# A helical minibinder for a Tahibacter polyketide cyclase family protein

Our target is a polyketide cyclase/dehydrase/lipid transport protein from Tahibacter, possibly a single domain of it: MPTHTSHTLLATTPQQAYDYLTMPACWHEWHAASLGTIPDTRAALGKDAAFEENIRTAGFRRRLHWRVTDAQRPAYWQATASMADGSRVRLRYEFAADGSGTLFTRTLDYAVQPLWLRAVDAVIGRWRIRRETALALGKLQQRFAQRGPV

Our starting binder has 65 residues: SGDLFVEALAFVAEVVEVMERIERYAERRRDETGDEDEYERVERLLDETSDALIELLYRAYRASR

Backbone model:
Amino acid sequence: MPTHTSHTLLATTPQQAYDYLTMPACWHEWHAASLGTIPDTRAALGKDAAFEENIRTAGFRRRLHWRVTDAQRPAYWQATASMADGSRVRLRYEFAADGSGTLFTRTLDYAVQPLWLRAVDAVIGRWRIRRETALALGKLQQRFAQRGPV
Amino acid sequence: SGDLFVEALAFVAEVVEVMERIERYAERRRDETGDEDEYERVERLLDETSDALIELLYRAYRASR
Repeated sequence: MPTHTSHTLLATTPQQAYDYLTMPACWHEWHAASLGTIPDTRAALGKDAAFEENIRTAGFRRRLHWRVTDAQRPAYWQATASMADGSRVRLRYEFAADGSGTLFTRTLDYAVQPLWLRAVDAVIGRWRIRRETALALGKLQQRFAQRGPV
Repeated sequence: SGDLFVEALAFVAEVVEVMERIERYAERRRDETGDEDEYERVERLLDETSDALIELLYRAYRASR
């Protein structure tokens, strides 16, 4: 099961990072794979909230059915999703104060159900997802740098 | 010898190794020069290339069914 863990320093407080990053309707603003959510209300979602997300990654359009499984503001937030083909995702965010900013840790675990897609994932998909994540965290970093920590 | 999908997977794996080297080179150049436009152009080419490779795999899979 592929796991991608990434770290980045954000020029904001843990509370502000948490509140923005736990609004799935806003994910498209920094993560190019996210095409939007239903509901599309700009609101932080807590434990047991459910939402749908449309994504495009590695050339494939997919719909994810998410549920927030655990959350403790501002320290962490976790959700799981399922897809029509039986594939699954777990996403975990962690926020730790680091000087005047926040160390943001994003862990993505996913399980691809169709056998041929597992092979595609092993050869190129994981590489593509890693790149998409790195670019997304870069945009996120730039977003908070433009606003400044205060 | 004849499984087109397996052969395509092997080919794409070799190309991805080259793409990883290109990516690391572009990152080093951005770090050294500060040239964000060059970096973004390379990243876009890598995305376009990966889209083509994934399409190749899909076509090979369908042809092997």

The site is mostly helical. It runs from a hydrophobic stretch of the target, Trp116, Ala119, Val120, Val123 and Ile124, through Trp127 to the charged Arg128 and Arg131, and on to Leu135. The target's Arg56, Ala58 and Phe60 lie alongside. The binder meets this surface with two helices, and any residue numbered above 65 is the target's.

Every structure and binding effect we discuss is computed, and none is measured. Each mutant is built from, and compared with, the best design so far, which we call the template.

## Helix 2 against the target

We begin with S50H, which is predicted to bind far worse. The binder's Ser50 packs against Trp127 and hydrogen bonds to Arg128. Histidine gives up both interactions and leans on Ile124 and Arg128 instead. Its ring may be too large for a spot so close to the target.

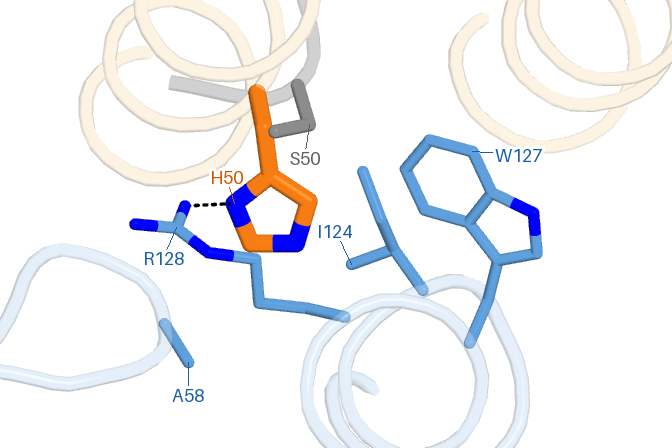
S50H beside the target's Ala58, Ile124, Trp127 and Arg128, with the old side chain in gray, the new one in orange and target residues in blue. These views use one predicted model apiece and draw its polar contacts as dashes; the text goes by what most predictions agree on, which may be fewer bonds.

Next comes L57F, a large predicted loss. The binder's Leu57 rests on Val120, but with phenylalanine the complex has no reliable placement, so we have no new contacts to read. Perhaps a rigid ring cannot fit where leucine does.

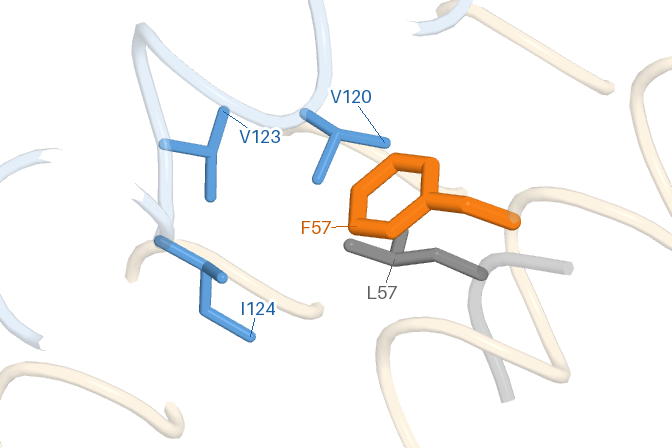
L57F near the target's Val120, Val123 and Ile124.

With D47V, predicted binding hardly moves. The binder trades the salt bridge between Asp47 and Arg131 for valine packing on Arg128. Either the bridge contributes little, or the new packing makes up for it. We keep the aspartate.

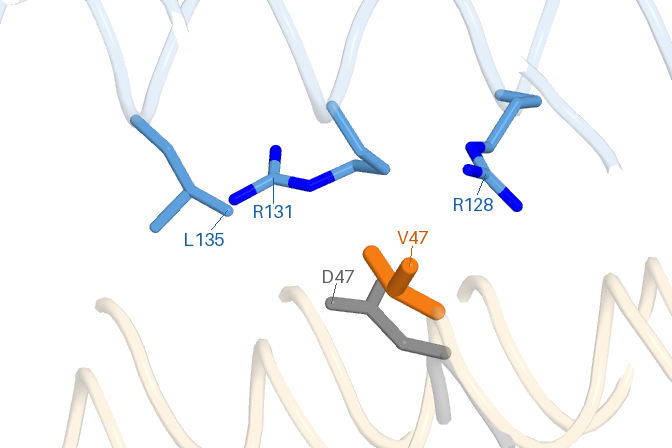
D47V with the target's Arg128, Arg131 and Leu135.

## Both helices, from Trp116 to Arg131

The mutant combining L9E, E23P, L46G and Y58P is predicted to bind far worse. In the template, the binder's Leu9 covers Ala119 and Val123, Glu23 engages Trp127, Arg130 and Arg131, Leu46 grazes the site, and Tyr58 packs on Trp116. The mutant's position is uncertain. A charge on a greasy patch could hurt, as could prolines and glycine within helices, but we cannot separate these effects.

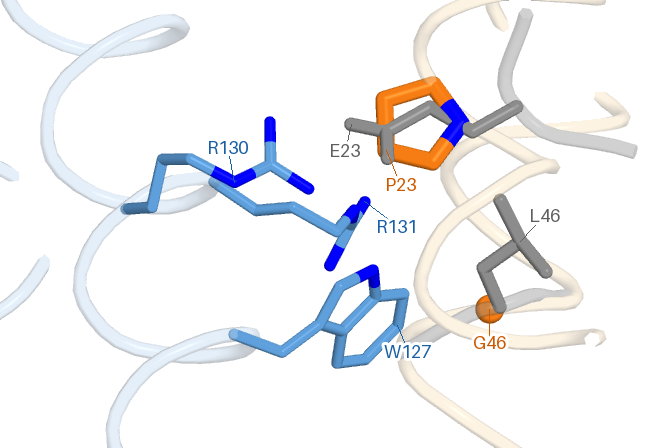
E23P and L46G, laid onto the template's pose, near the target's Trp127, Arg130 and Arg131.

L9I leaves the prediction about where it was. Isoleucine keeps leucine's contact with Ala119 and lets go of Val123. A hydrophobic side chain of the same size seems to serve, and Leu9 stays.

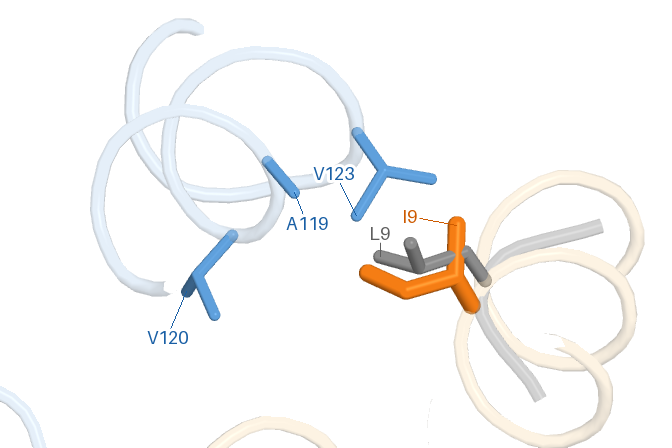
L9I facing the target's Ala119, Val120 and Val123.

Together, V12R, E43F, I54Q and Y61W give a large predicted loss. The binder's Val12 and Ile54 normally both pack on Ile124, while Glu43 reaches Arg131 and Leu135, and Tyr61 meets Trp116. No dependable arrangement emerges for the mutant. Crowding Ile124 with polar groups is a plausible cause, though any of these swaps could contribute.

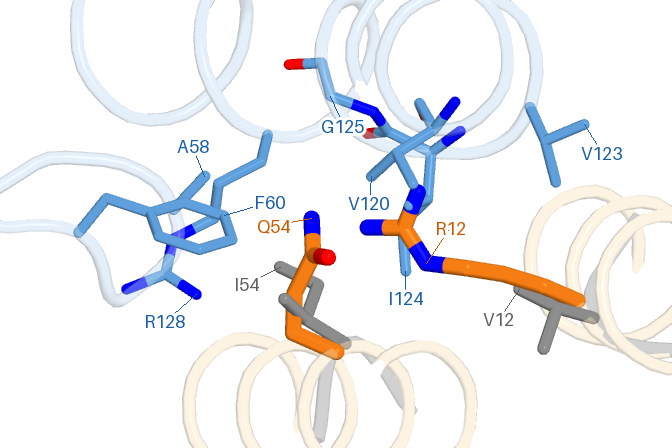
I54Q and V12R, overlaid on the template's pose, with the target's Phe60, Val123, Ile124 and their neighbors.

For E23F, the prediction is essentially unchanged. The binder loses Glu23's salt bridges to Arg130 and Arg131 and its hydrogen bond to Trp127. Phenylalanine still packs on Arg131, and the binder's Glu20 picks up a hydrogen bond to Trp127, which may compensate. The template keeps Glu23.

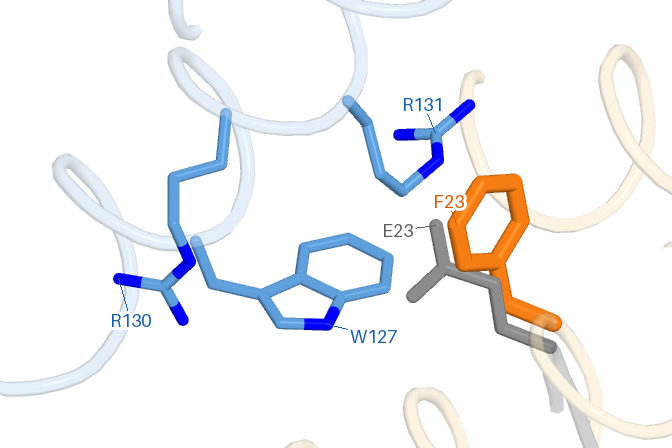
E23F beside the target's Trp127, Arg130 and Arg131.

L9F is predicted to bind much worse. The ring touches Ala119 and Val123, as leucine does, but the binder's Phe5 loses Val120. The added bulk may disturb the packing next door.

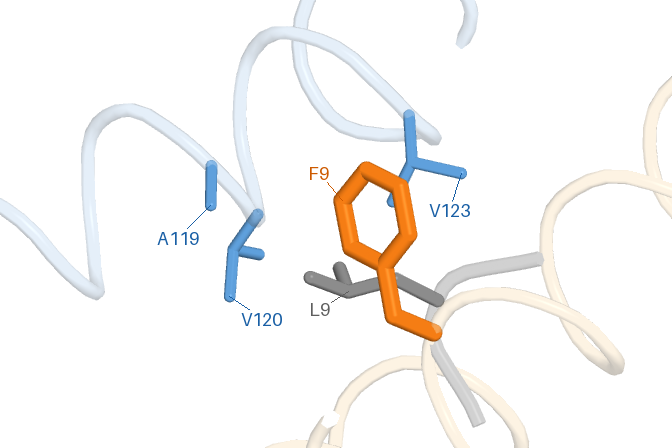
L9F against the target's Ala119, Val120 and Val123.

## The patch around Val120 and Ile124

L57V brings a predicted loss. Where leucine sits firmly on Val120, the shorter valine only brushes it. Taken with the phenylalanine result, this suggests a narrow size preference at binder position 57.

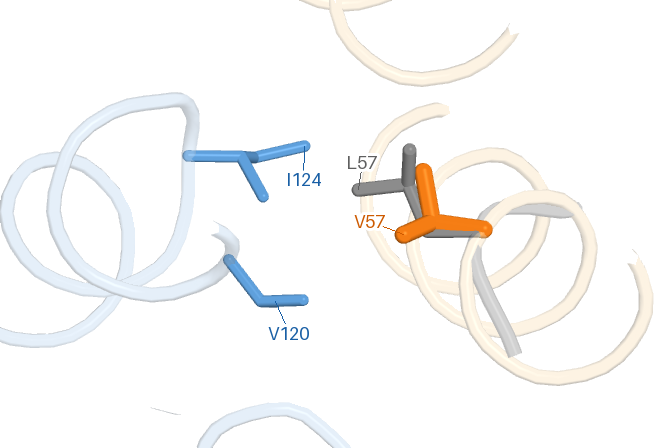
L57V with the target's Val120 and Ile124.

L53F makes no real difference to predicted binding. The binder's Leu53 packs on Ile124, whereas the ring scarcely reaches it, and the binder's Glu43 slips off Leu135. Neither contact appears decisive, and we retain the leucine.

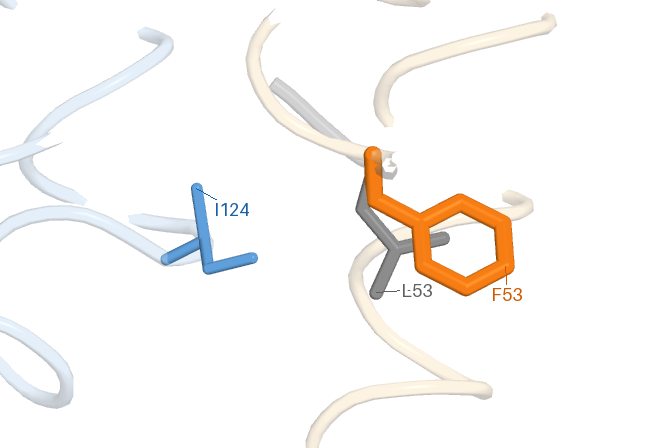
L53F next to the target's Ile124.

With L9M, the binder is predicted to bind worse. Methionine meets Ala119 and Val123 just as leucine does, so the contacts do not explain the drop. Across the single swaps here, compact branched side chains seem to suit best.

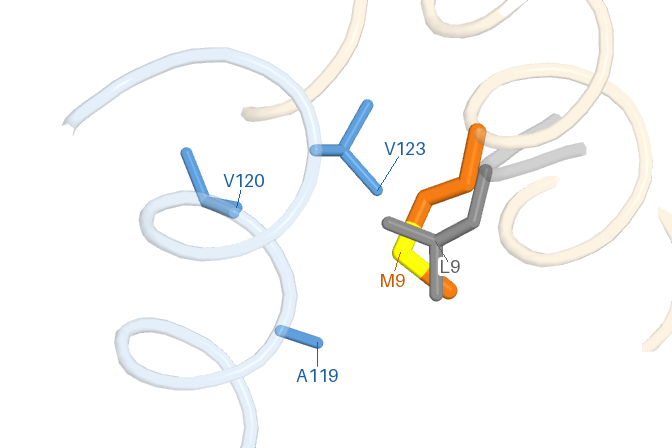
L9M near the target's Ala119, Val120 and Val123.

Combining A13L, E23F, L53I and I54F produces a large predicted loss. In the template, the binder's Ala13 lies close to Val123, Leu53 and Ile54 share Ile124, and Glu23 pairs with target arginines. The mutant cannot be placed with confidence. Since E23F is neutral alone, suspicion falls on the other swaps or the combination, perhaps through crowding.

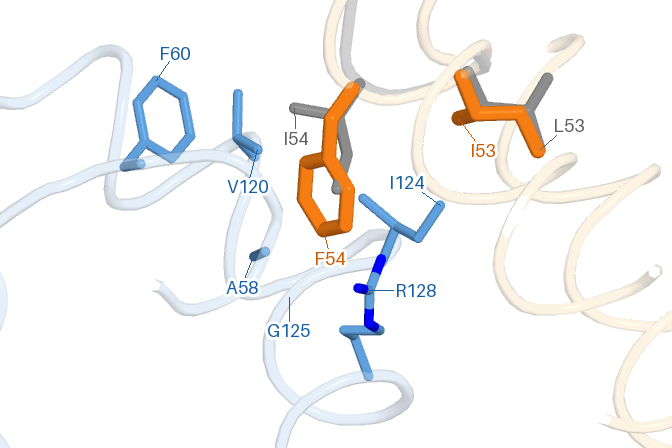
I54F and L53I, superposed on the template's pose, with the target's Ala58, Phe60, Ile124 and nearby residues.

L57E is predicted to bind far worse. Glutamate still lies against Val120, and the binder's Leu9 now touches that residue too. But a carboxylate on a hydrophobic surface gives up water without finding a partner, which probably outweighs the packing.

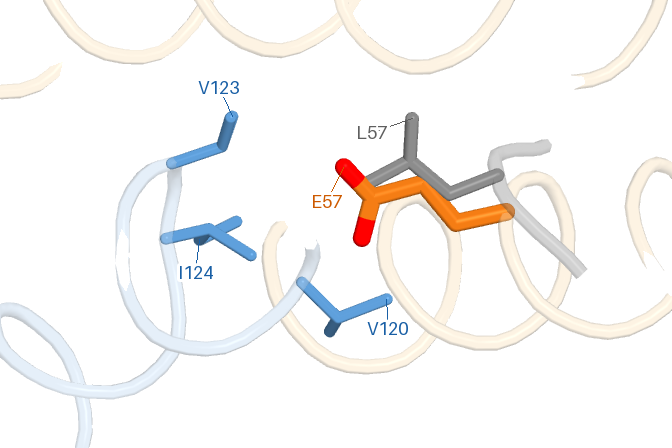
L57E facing the target's Val120, Val123 and Ile124.

## From Trp127 to the edges of the site

S50N gives a predicted loss. Like histidine, asparagine packs on Ile124 and Arg128 and forfeits serine's Trp127 contact and its hydrogen bond to Arg128. It is smaller than histidine and costs less, consistent with limited room.

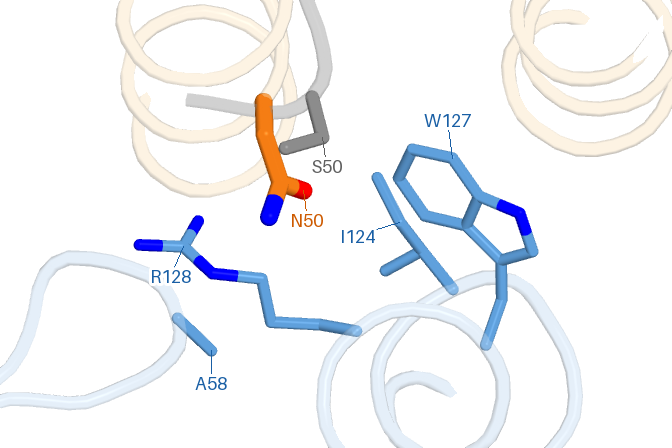
S50N among the target's Ala58, Ile124, Trp127 and Arg128.

S50G is predicted to bind better. Glycine also drops serine's hydrogen bond, and it only skims Ile124 and Trp127. Elsewhere, the binder's Ala13 gains Val123 and Ile54 gains Arg128, while Phe5 loses Ala119 and Glu43 loses Leu135. Removing the side chain may let the helices settle closer, even though glycine usually destabilizes a helix. This mutant becomes the template.

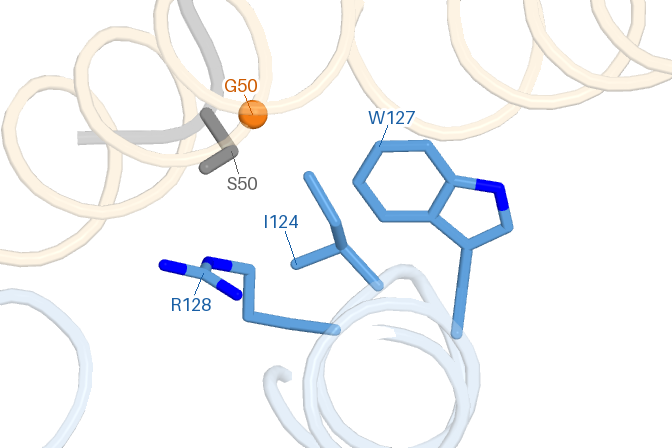
S50G with the target's Ile124, Trp127 and Arg128.

On that background, E20K is a predicted gain. Lysine packs on Trp127, as glutamate does, and the contact changes lie elsewhere. The binder's Asp47 gains a backbone hydrogen bond with Arg128, and Asp51 forms a salt bridge with the target's Arg56. Meanwhile, binder residues Glu23, Leu46 and Ile54 release the target's Arg130, Trp127 and Ala58, respectively. A positive charge near an indole ring can be favorable, but that explanation is tentative. We carry Lys20 forward.

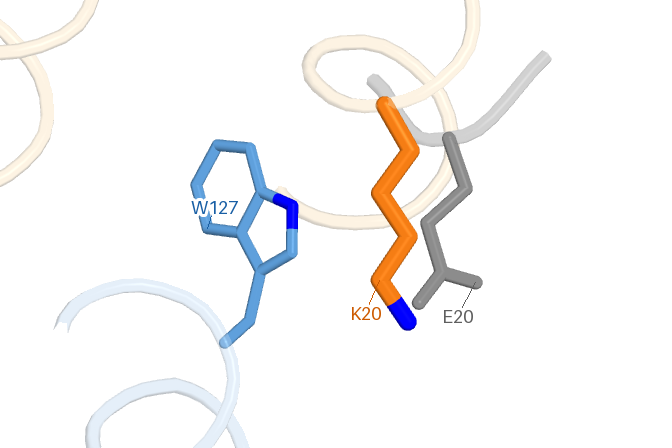
E20K beside the target's Trp127.

The mutant with E17P, E27Y, E43Q and I54V is predicted to bind better. Binder position 17 has no stable target contact before or after, and the new Tyr27 just grazes Ala134. Gln43 replaces a salt bridge to Arg131 with hydrogen bonds, including a backbone one, and packs on Leu135. Val54 keeps isoleucine's contact with the target's Phe60 and adds Ile124. The binder's Phe5 regains Ala119, while Val12 loses Val123 and Glu23 loses its bridge to Arg131. Positions 43 and 54 offer plausible explanations, but no swap is isolated, so we keep them as a set.

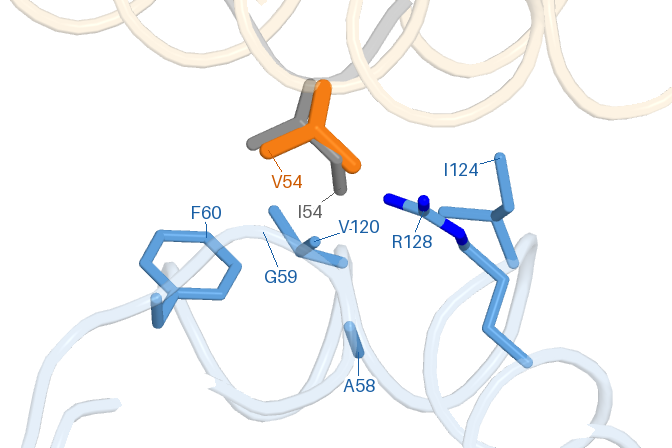
I54V with the target's Ala58, Phe60, Ile124, Arg128 and surrounding residues.

## The whole interface

That mutant is our best design, carrying E17P, E20K, E27Y, E43Q, S50G and I54V. It is predicted to bind far better than the starting binder, with a confidently modelled interface.

Its sequence is: SGDLFVEALAFVAEVVPVMKRIERYAYRRRDETGDEDEYERVQRLLDETGDALVELLYRAYRASR

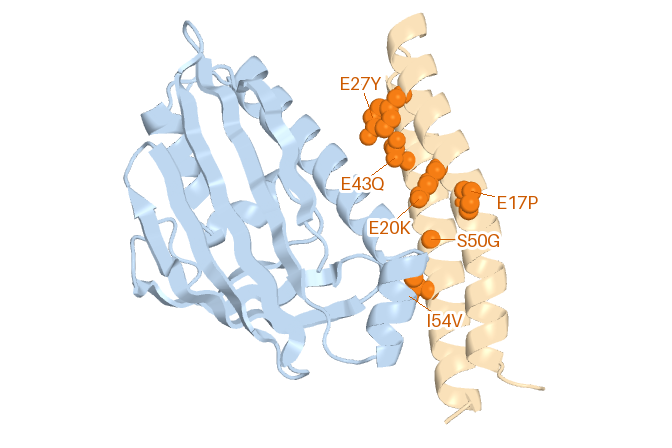
The final complex, with the target in pale blue, the binder in pale orange and side chains that differ from the start as orange spheres.

So what does this target want? The predictions favor a closely fitted hydrophobic face. The binder's Phe5, Tyr58 and Tyr61 gather at Trp116, while its residues 9, 12, 13, 16, 53, 54 and 57 cover the stretch from Ala119 to Ile124. Position 9 prefers leucine or isoleucine to methionine or phenylalanine. Position 57 prefers leucine to the shorter, bulkier and charged alternatives tried.

Around Trp127 and Arg128, the predictions favor glycine at binder position 50 and lysine over glutamate at 20. The binder's Gln43, Asp47 and Asp51 supply polar partners for the target's arginines, although the salt bridges at 23 and 47 can each be traded away with little predicted change. Above all, they favor avoiding bulk at binder positions 9, 50 and 57, and keeping charge off the target's Val120.